Side-chain swaps in a nanobody against an integron gene cassette protein

The starting design is a 117-residue nanobody that sits across a strand, a loop and a helix of a bacterial integron gene cassette protein. None of these binders has been made or assayed, so every structure and binding effect is a prediction.

Target sequence: MYVSQETTQQIEARLLSVLRQAHLKLYSGTYCFEEYPRAEYVFNPNALAIVGDDEVWSQLVPCEDASNELFTVFSFHFTPGLDNSGFVGWLASKIKSQTGSGVFVVCGQNSAKGGIFDYWGCPIAVAEEVIKVVTSA

Starting nanobody: EVQLVESGGGLVQPGRSLTLSCAASGSISNDLWYGWYRQAPGKQRELVAAIHDKLKIHADSVKGRFTISRDNAKNSIYLQMNSLRPEDTALYYCARQEQLFEEPDYWGQGTQVTVSS

In silico complex, binder last:
Amino acid sequence: MYVSQETTQQIEARLLSVLRQAHLKLYSGTYCFEEYPRAEYVFNPNALAIVGDDEVWSQLVPCEDASNELFTVFSFHFTPGLDNSGFVGWLASKIKSQTGSGVFVVCGQNSAKGGIFDYWGCPIAVAEEVIKVVTSA
Amino acid sequence: EVQLVESGGGLVQPGRSLTLSCAASGSISNDLWYGWYRQAPGKQRELVAAIHDKLKIHADSVKGRFTISRDNAKNSIYLQMNSLRPEDTALYYCARQEQLFEEPDYWGQGTQVTVSS
Repeated sequence: MYVSQETTQQIEARLLSVLRQAHLKLYSGTYCFEEYPRAEYVFNPNALAIVGDDEVWSQLVPCEDASNELFTVFSFHFTPGLDNSGFVGWLASKIKSQTGSGVFVVCGQNSAKGGIFDYWGCPIAVAEEVIKVVTSA
Repeated sequence: EVQLVESGGGLVQPGRSLTLSCAASGSISNDLWYGWYRQAPGKQRELVAAIHDKLKIHADSVKGRFTISRDNAKNSIYLQMNSLRPEDTALYYCARQEQLFEEPDYWGQGTQVTVSS
């Protein structure tokens, strides 16, 4: 993670370059969040993320059940040493501005693949528009 | 190794339709991108449409007129082209790639589409 001072134009140029260099992966199928009371958690080996609050464990898993909100999921891994500071906020704002959709972002770390990586999700109804935003750079 | 073979190109009048087909020599995968690209004379090759699992992406210039589809049982990718315009004249290629930003790892030989009165 990097801390720097930049103009708005420098930030835009850097983050467009980061987007072009990022290793984007689109995941097949759809995903949803499964919630469990904390004492009733059931491990799913296909979960991409597990996040807890004071009441539940919530996990992002493959899911086709239309009674749940369904998401398209993609991920970014970055080249080691790439200054991606501000990337999440910048891209999420661009997606909202251009498609009207919010996104979720969950971070993890894989030091063998450039360090911090993130899963992004958007509602399936807007997936084409969102993917066009992230791939048009 | 996968081979991609396009067919269905030809000479058509503006406003008419064509369906392009791309036959793959092996199974097609939900985890890969399959796409149609085109190259007009004097221009760079550009993405027309792509499909990953059930997600379809179409270039703005063709959205509403062209539709990509796939049939896994027939190992085939299709491009339905409606309301053709002279600007759609190009050599159309089928391609496969792991990531949308990366160079496709397999290309077909291309099929010519010419839209002329």

Residues are numbered sequentially along each chain, not by an antibody scheme. The binder's CDR1 and the first part of CDR2 meet target Leu26, Ser28 and Gly29. The rest of CDR2 lies along the target helix around Glu128 and Ile131, while framework residues Asp60 and Lys63 form salt bridges with target Lys132 and Glu129, respectively. CDR3 reaches target Leu24 and Thr135. Each variant is built on, and compared with, the best design so far, called the parent sequence.

What happens with the swap Asp53 to His? This CDR2 aspartate rests against target Ser28 and hydrogen-bonds to the backbone of Gly29. The variant is disfavored by the calculation. It cannot be placed reliably on the target, but a bulkier ring may be unable to reproduce the aspartate's bond to the loop.

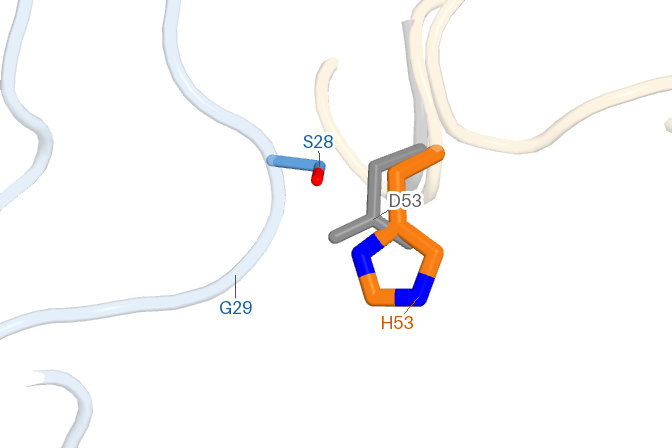
Asp53 to His, overlaid on the parent's pose, with the old side chain gray, the new one orange, and target Ser28 and Gly29 blue. Each close-up shows one of several predicted models, with close polar atoms joined by dashes; the text goes by what most predictions agree on, which may be fewer bonds.

How do Trp33 to Ile, His52 to Ile and Ile57 to Phe fare together? Binder Trp33 touches target Leu26, His52 bonds to the Leu26 backbone and lies against Leu26 and Ser28, and Ile57 meets target Ile131 and Lys132. Predicted affinity falls, and the binding geometry is uncertain. Isoleucine cannot make histidine's side-chain hydrogen bonds, which may contribute, although no single swap can be blamed.

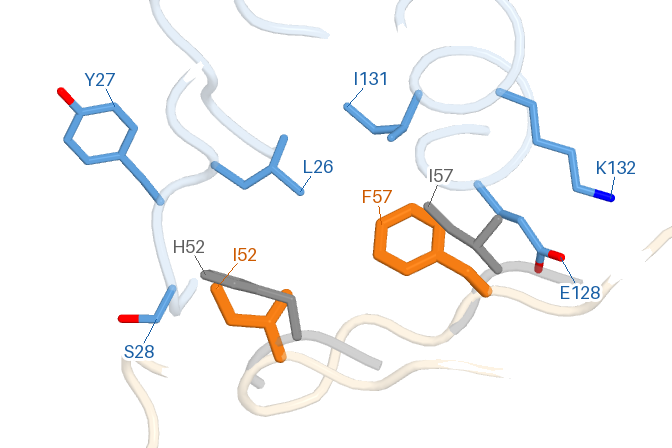
Ile57 to Phe and His52 to Ile, with target Leu26, Ser28, Ile131 and Lys132.

What does His58 to Tyr do, at a CDR2 position whose backbone hydrogen-bonds to target Glu128 and Lys132? The swap is predicted to be harmful. No dependable pose emerges, and since tyrosine has the same backbone, the original contacts do not explain the loss.

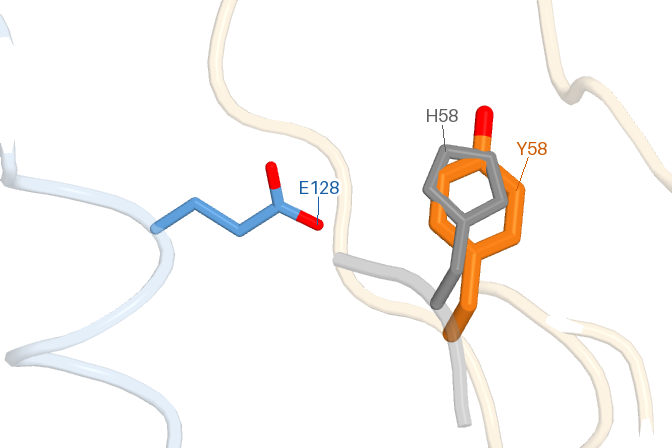
His58 to Tyr beside target Glu128.

What about His58 to Ser, which puts a small side chain behind those same backbone bonds? This variant is also a poorer predicted binder, with no clear placement. Both a larger and a smaller residue do worse, so excess bulk alone is an unlikely cause.

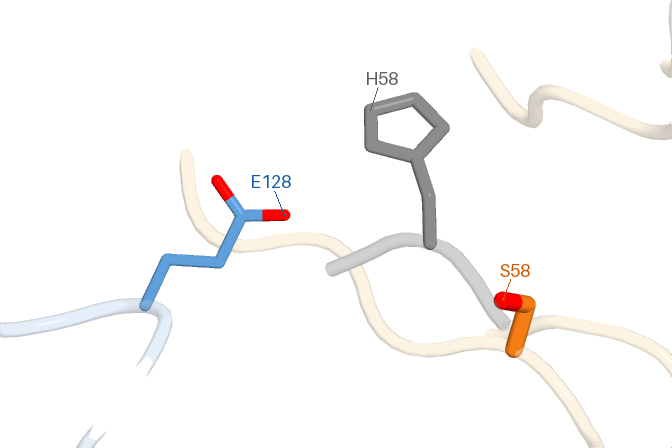
His58 to Ser beside target Glu128.

What follows from combining Asp53 to Ile, Leu55 to Gly and Leu100 to Lys? Binder Asp53 holds the target loop at Ser28 and Gly29, Leu55 nestles among target Leu26, Ala127, Glu128 and Ile131, and Leu100 touches target Thr135. The calculation disfavors the combination and leaves its contacts unresolved. Losing a polar group, stripping away a hydrophobic side chain and adding a charge could each carry a cost.

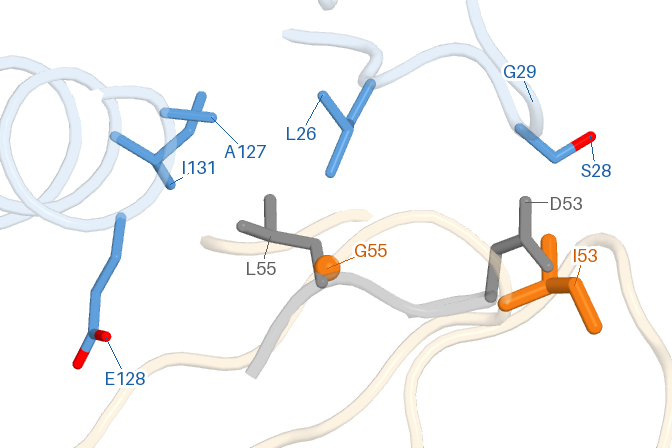
Leu55 to Gly and Asp53 to Ile, overlaid on the parent's pose, with target Leu26, Ser28, Gly29 and Ile131.

How does His58 to Asn compare, with an amide at the position whose backbone meets target Glu128 and Lys132? Predicted affinity is about unchanged, and the parent sequence keeps histidine. The pose is again uncertain. Asparagine can mimic some of histidine's polar character, which might explain why it is tolerated where tyrosine and serine are not.

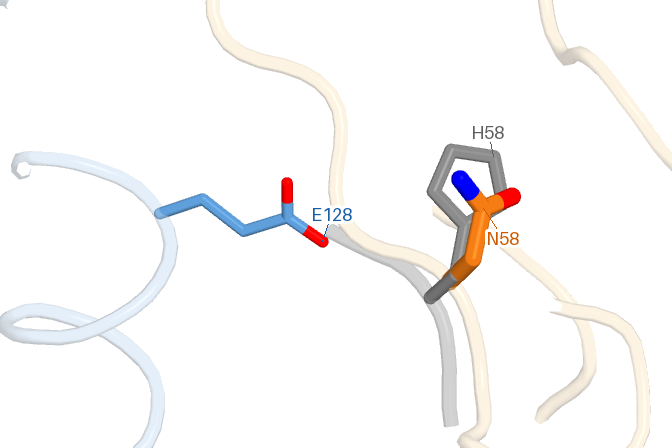
His58 to Asn beside target Glu128.

What is the joint effect of Asn30 to Ser, Leu55 to Phe and Glu102 to Asp? Binder Asn30 only grazes target Ser28, Leu55 sits between target Leu26 and the helix, and Glu102 has no lasting contact. Together the swaps are predicted to be harmful, and no trustworthy arrangement is found. Phenylalanine may crowd the space that leucine fills, but its effect cannot be separated from the others.

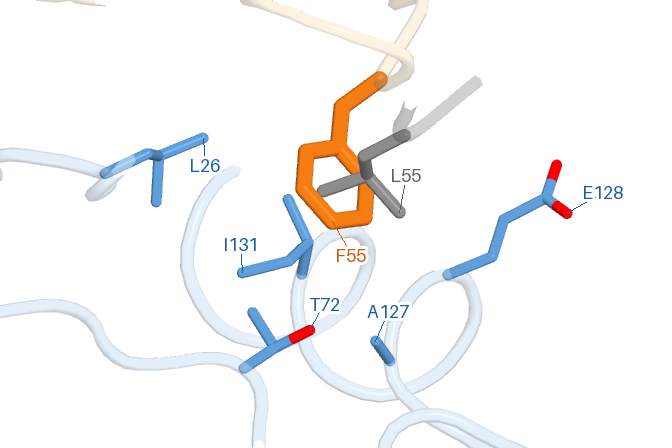
Leu55 to Phe among target Leu26, Thr72, Ala127, Glu128 and Ile131.

What comes of Phe101 to Arg in CDR3, where the aromatic ring lies against target Leu24 and Thr135? Predicted affinity rises, and this variant becomes the parent sequence. Arg101 hydrogen-bonds to the backbone of target Leu19, while the backbone bond to target Glu128 passes from binder His58 to Lys56. Arginine's length and hydrogen-bond donors probably let it reach a carbonyl near the end of a target helix, which phenylalanine cannot engage in this way.

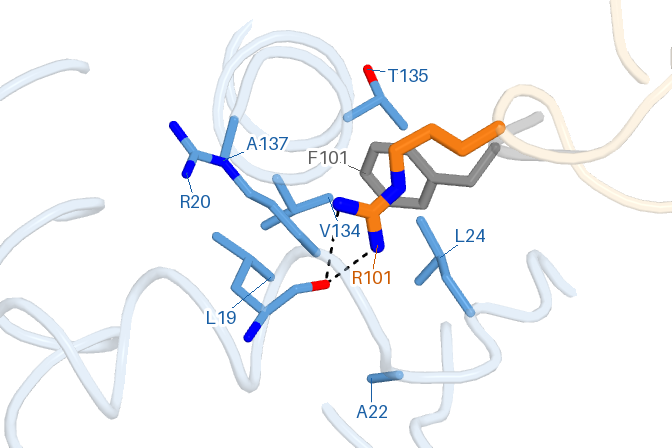
Phe101 to Arg, with target Leu19, Ala22, Leu24 and Thr135.

With Arg101 in place, how does Asp53 to Thr fare? The binder's aspartate still contacts target Ser28 and the Gly29 backbone. The swap is strongly disfavored by the calculation, which cannot settle on a pose. Threonine is polar, but it is branched and uncharged. Taken with the histidine result, this suggests that the target loop suits a short carboxylate in particular.

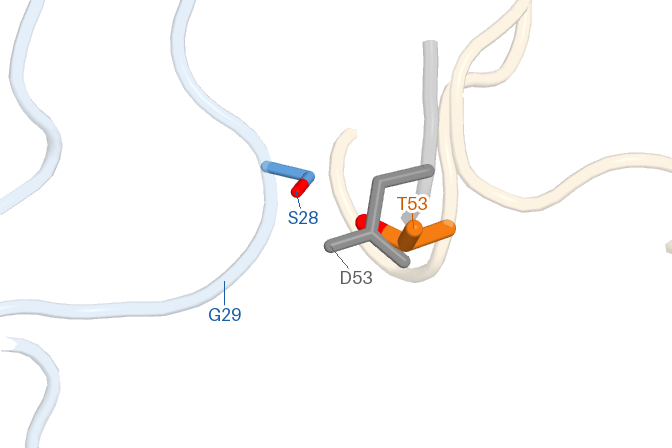
Asp53 to Thr next to target Ser28 and Gly29.

What happens when His52 to Trp, Gln99 to Trp and Arg101 to Gln come together? These binder residues hydrogen-bond to the target backbone at Leu26, Leu24 and Leu19, respectively, and Gln99 now also bonds to and leans on target His23. The variant is a far poorer predicted binder, and its contacts cannot be read reliably. Bulky rings along the strand and a shorter reach at position 101 may disrupt those bonds, though the share of each is unknown.

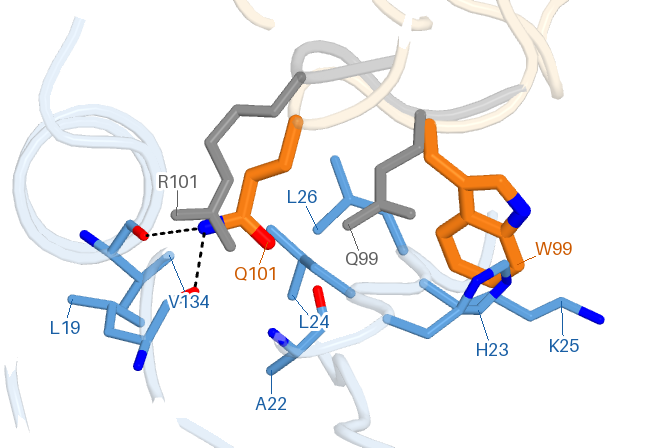
Arg101 to Gln and Gln99 to Trp, with target Leu19, His23, Leu24 and Leu26.

What does Gln99 to Leu do alone, given the glutamine's hydrogen bonds to target His23 and the Leu24 backbone? Predicted affinity falls. Leu99 still rests against His23 but makes neither bond, and binder Lys56 loses its backbone bond to target Glu128. A nonpolar side chain of similar size apparently cannot make up for the amide.

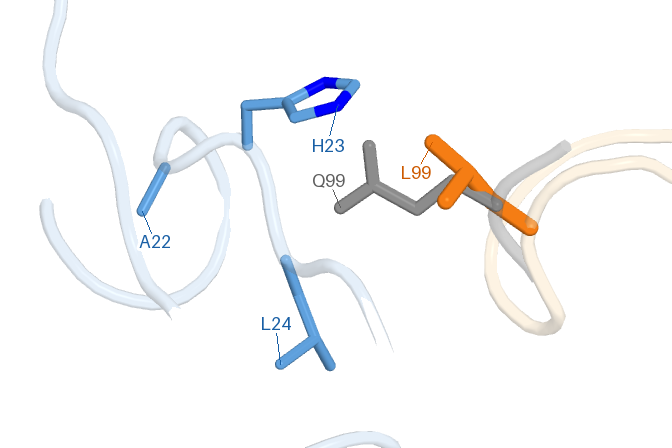
Gln99 to Leu beside target Ala22, His23 and Leu24.

How does the binder respond to Trp33 to Gln in CDR1? In the parent sequence, the indole ring covers target Leu26 and Ile131. The swap is predicted to be very harmful, and the variant has no well-defined position on the target. A flexible, polar glutamine is probably a poor cover for this hydrophobic patch.

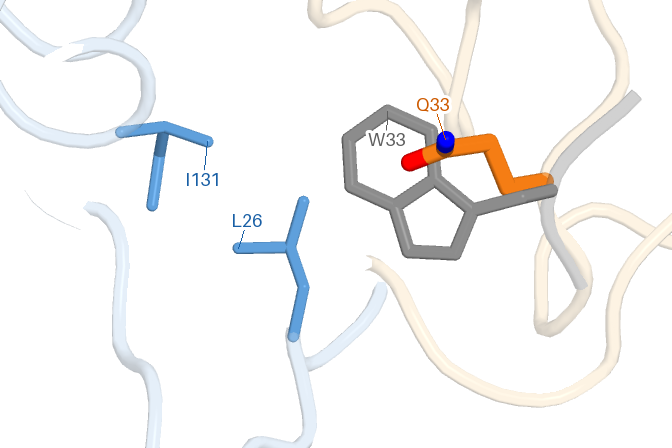
Trp33 to Gln, with target Leu26 and Ile131.

What about Gln99 to Val, which puts a short, branched residue where glutamine bonds to target His23 and Leu24? The calculation disfavors it. Val99 only brushes those residues, and the bond from binder Lys56 to target Glu128 is again lost. Like leucine, valine lacks a polar tip, and it also seems too short to fit snugly.

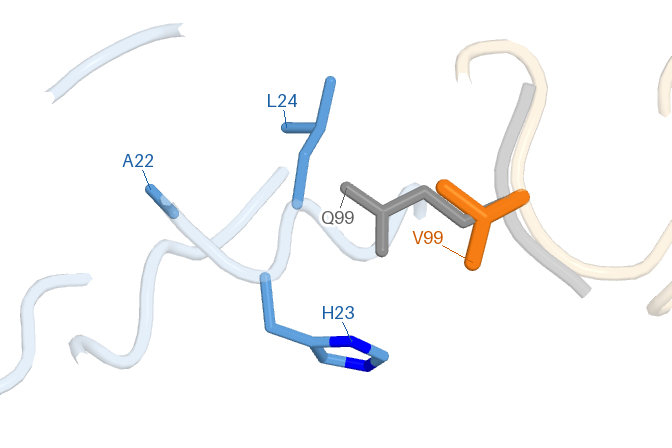
Gln99 to Val beside target Ala22, His23 and Leu24.

What does the charge reversal Glu102 to Arg bring, at a CDR3 position that just skims target His23? The variant is a better predicted binder, so Arg102 joins Arg101 in the parent sequence. The new side chain hydrogen-bonds to the backbone of target Arg20, Gln21 and Ala22. Carbonyls exposed where the target helix ends likely suit arginine, which can donate bonds that a charged glutamate cannot.

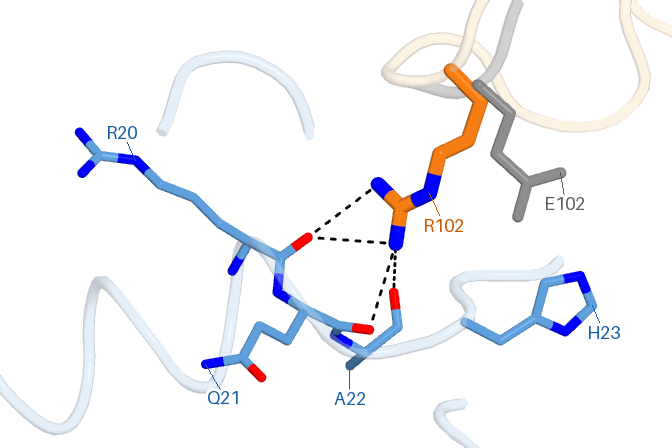
Glu102 to Arg, with target Arg20, Gln21, Ala22 and His23.

How do Trp33 to Tyr, Gln99 to Glu and Arg102 to Leu fare together? Binder Trp33 covers target Leu26 and Ile131, Gln99 bonds to target His23 and the Leu24 backbone, and Arg102 bonds to the target backbone from Arg20 to Ala22. The combination is favored by the calculation and is carried forward. Tyr33 lies against Leu26 and Glu99 against Leu24, while Leu102 has no persistent contact. Elsewhere, binder His58 takes back from Lys56 the backbone bond to target Glu128, and Leu55 loses touch with target Leu26. Binder Lys63 gains a salt bridge to Glu128 but also approaches the like-charged target Lys132. A shift in seating may offset the lost CDR3 hydrogen bonds, but the contacts do not clearly explain the gain, and no one swap can take the credit.

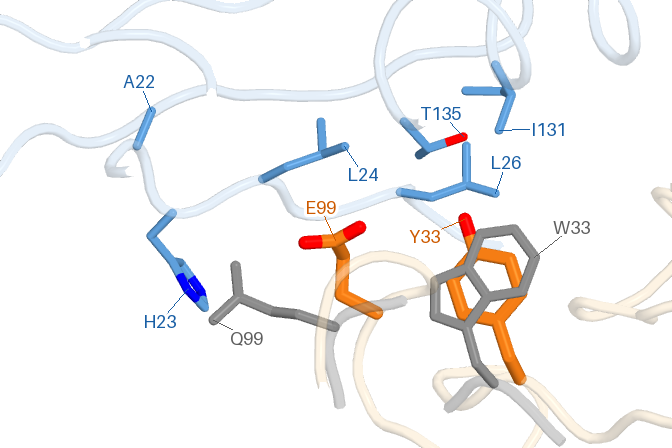
Gln99 to Glu and Trp33 to Tyr, with target His23, Leu24, Leu26 and Ile131.

This variant is the best overall and a far better predicted binder than the starting design. It differs from the start by Trp33 to Tyr, Gln99 to Glu, Phe101 to Arg and Glu102 to Leu, and its interface is modelled with confidence.

Final nanobody: EVQLVESGGGLVQPGRSLTLSCAASGSISNDLYYGWYRQAPGKQRELVAAIHDKLKIHADSVKGRFTISRDNAKNSIYLQMNSLRPEDTALYYCARQEELRLEPDYWGQGTQVTVSS

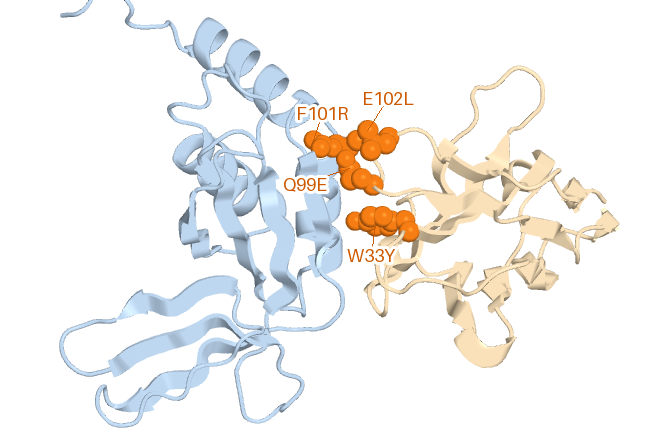
The whole final complex, with the target pale blue, the binder pale orange and the side chains that differ from the start as orange spheres.

For this target, the predictions favor a binder that bonds to exposed backbone while covering the hydrophobic surface beside it. In CDR3 they favor arginine at position 101, which in the final design bonds to the backbone of target Leu19 and Ala22 and lies against Leu24 and Thr135. Binder position 99 does best with a long polar residue, glutamine or, alongside other swaps, glutamate. Arginine is favored over glutamate at 102, although the best design does without it. Position 33 appears to need an aromatic ring over target Leu26.

In CDR2, the predictions favor aspartate at 53 against target Ser28 and Gly29, and histidine or asparagine at 58. Binder His52 on the strand and Leu55, Ile57 and Leu100 on the helix remain in the best design, though they are varied only in combinations. The framework salt bridges from Asp60 and Lys63 complete the interface, and neither residue is varied. The choices to avoid, as predicted from single swaps, are threonine or histidine at 53, glutamine at 33, tyrosine or serine at 58, and leucine or valine at 99.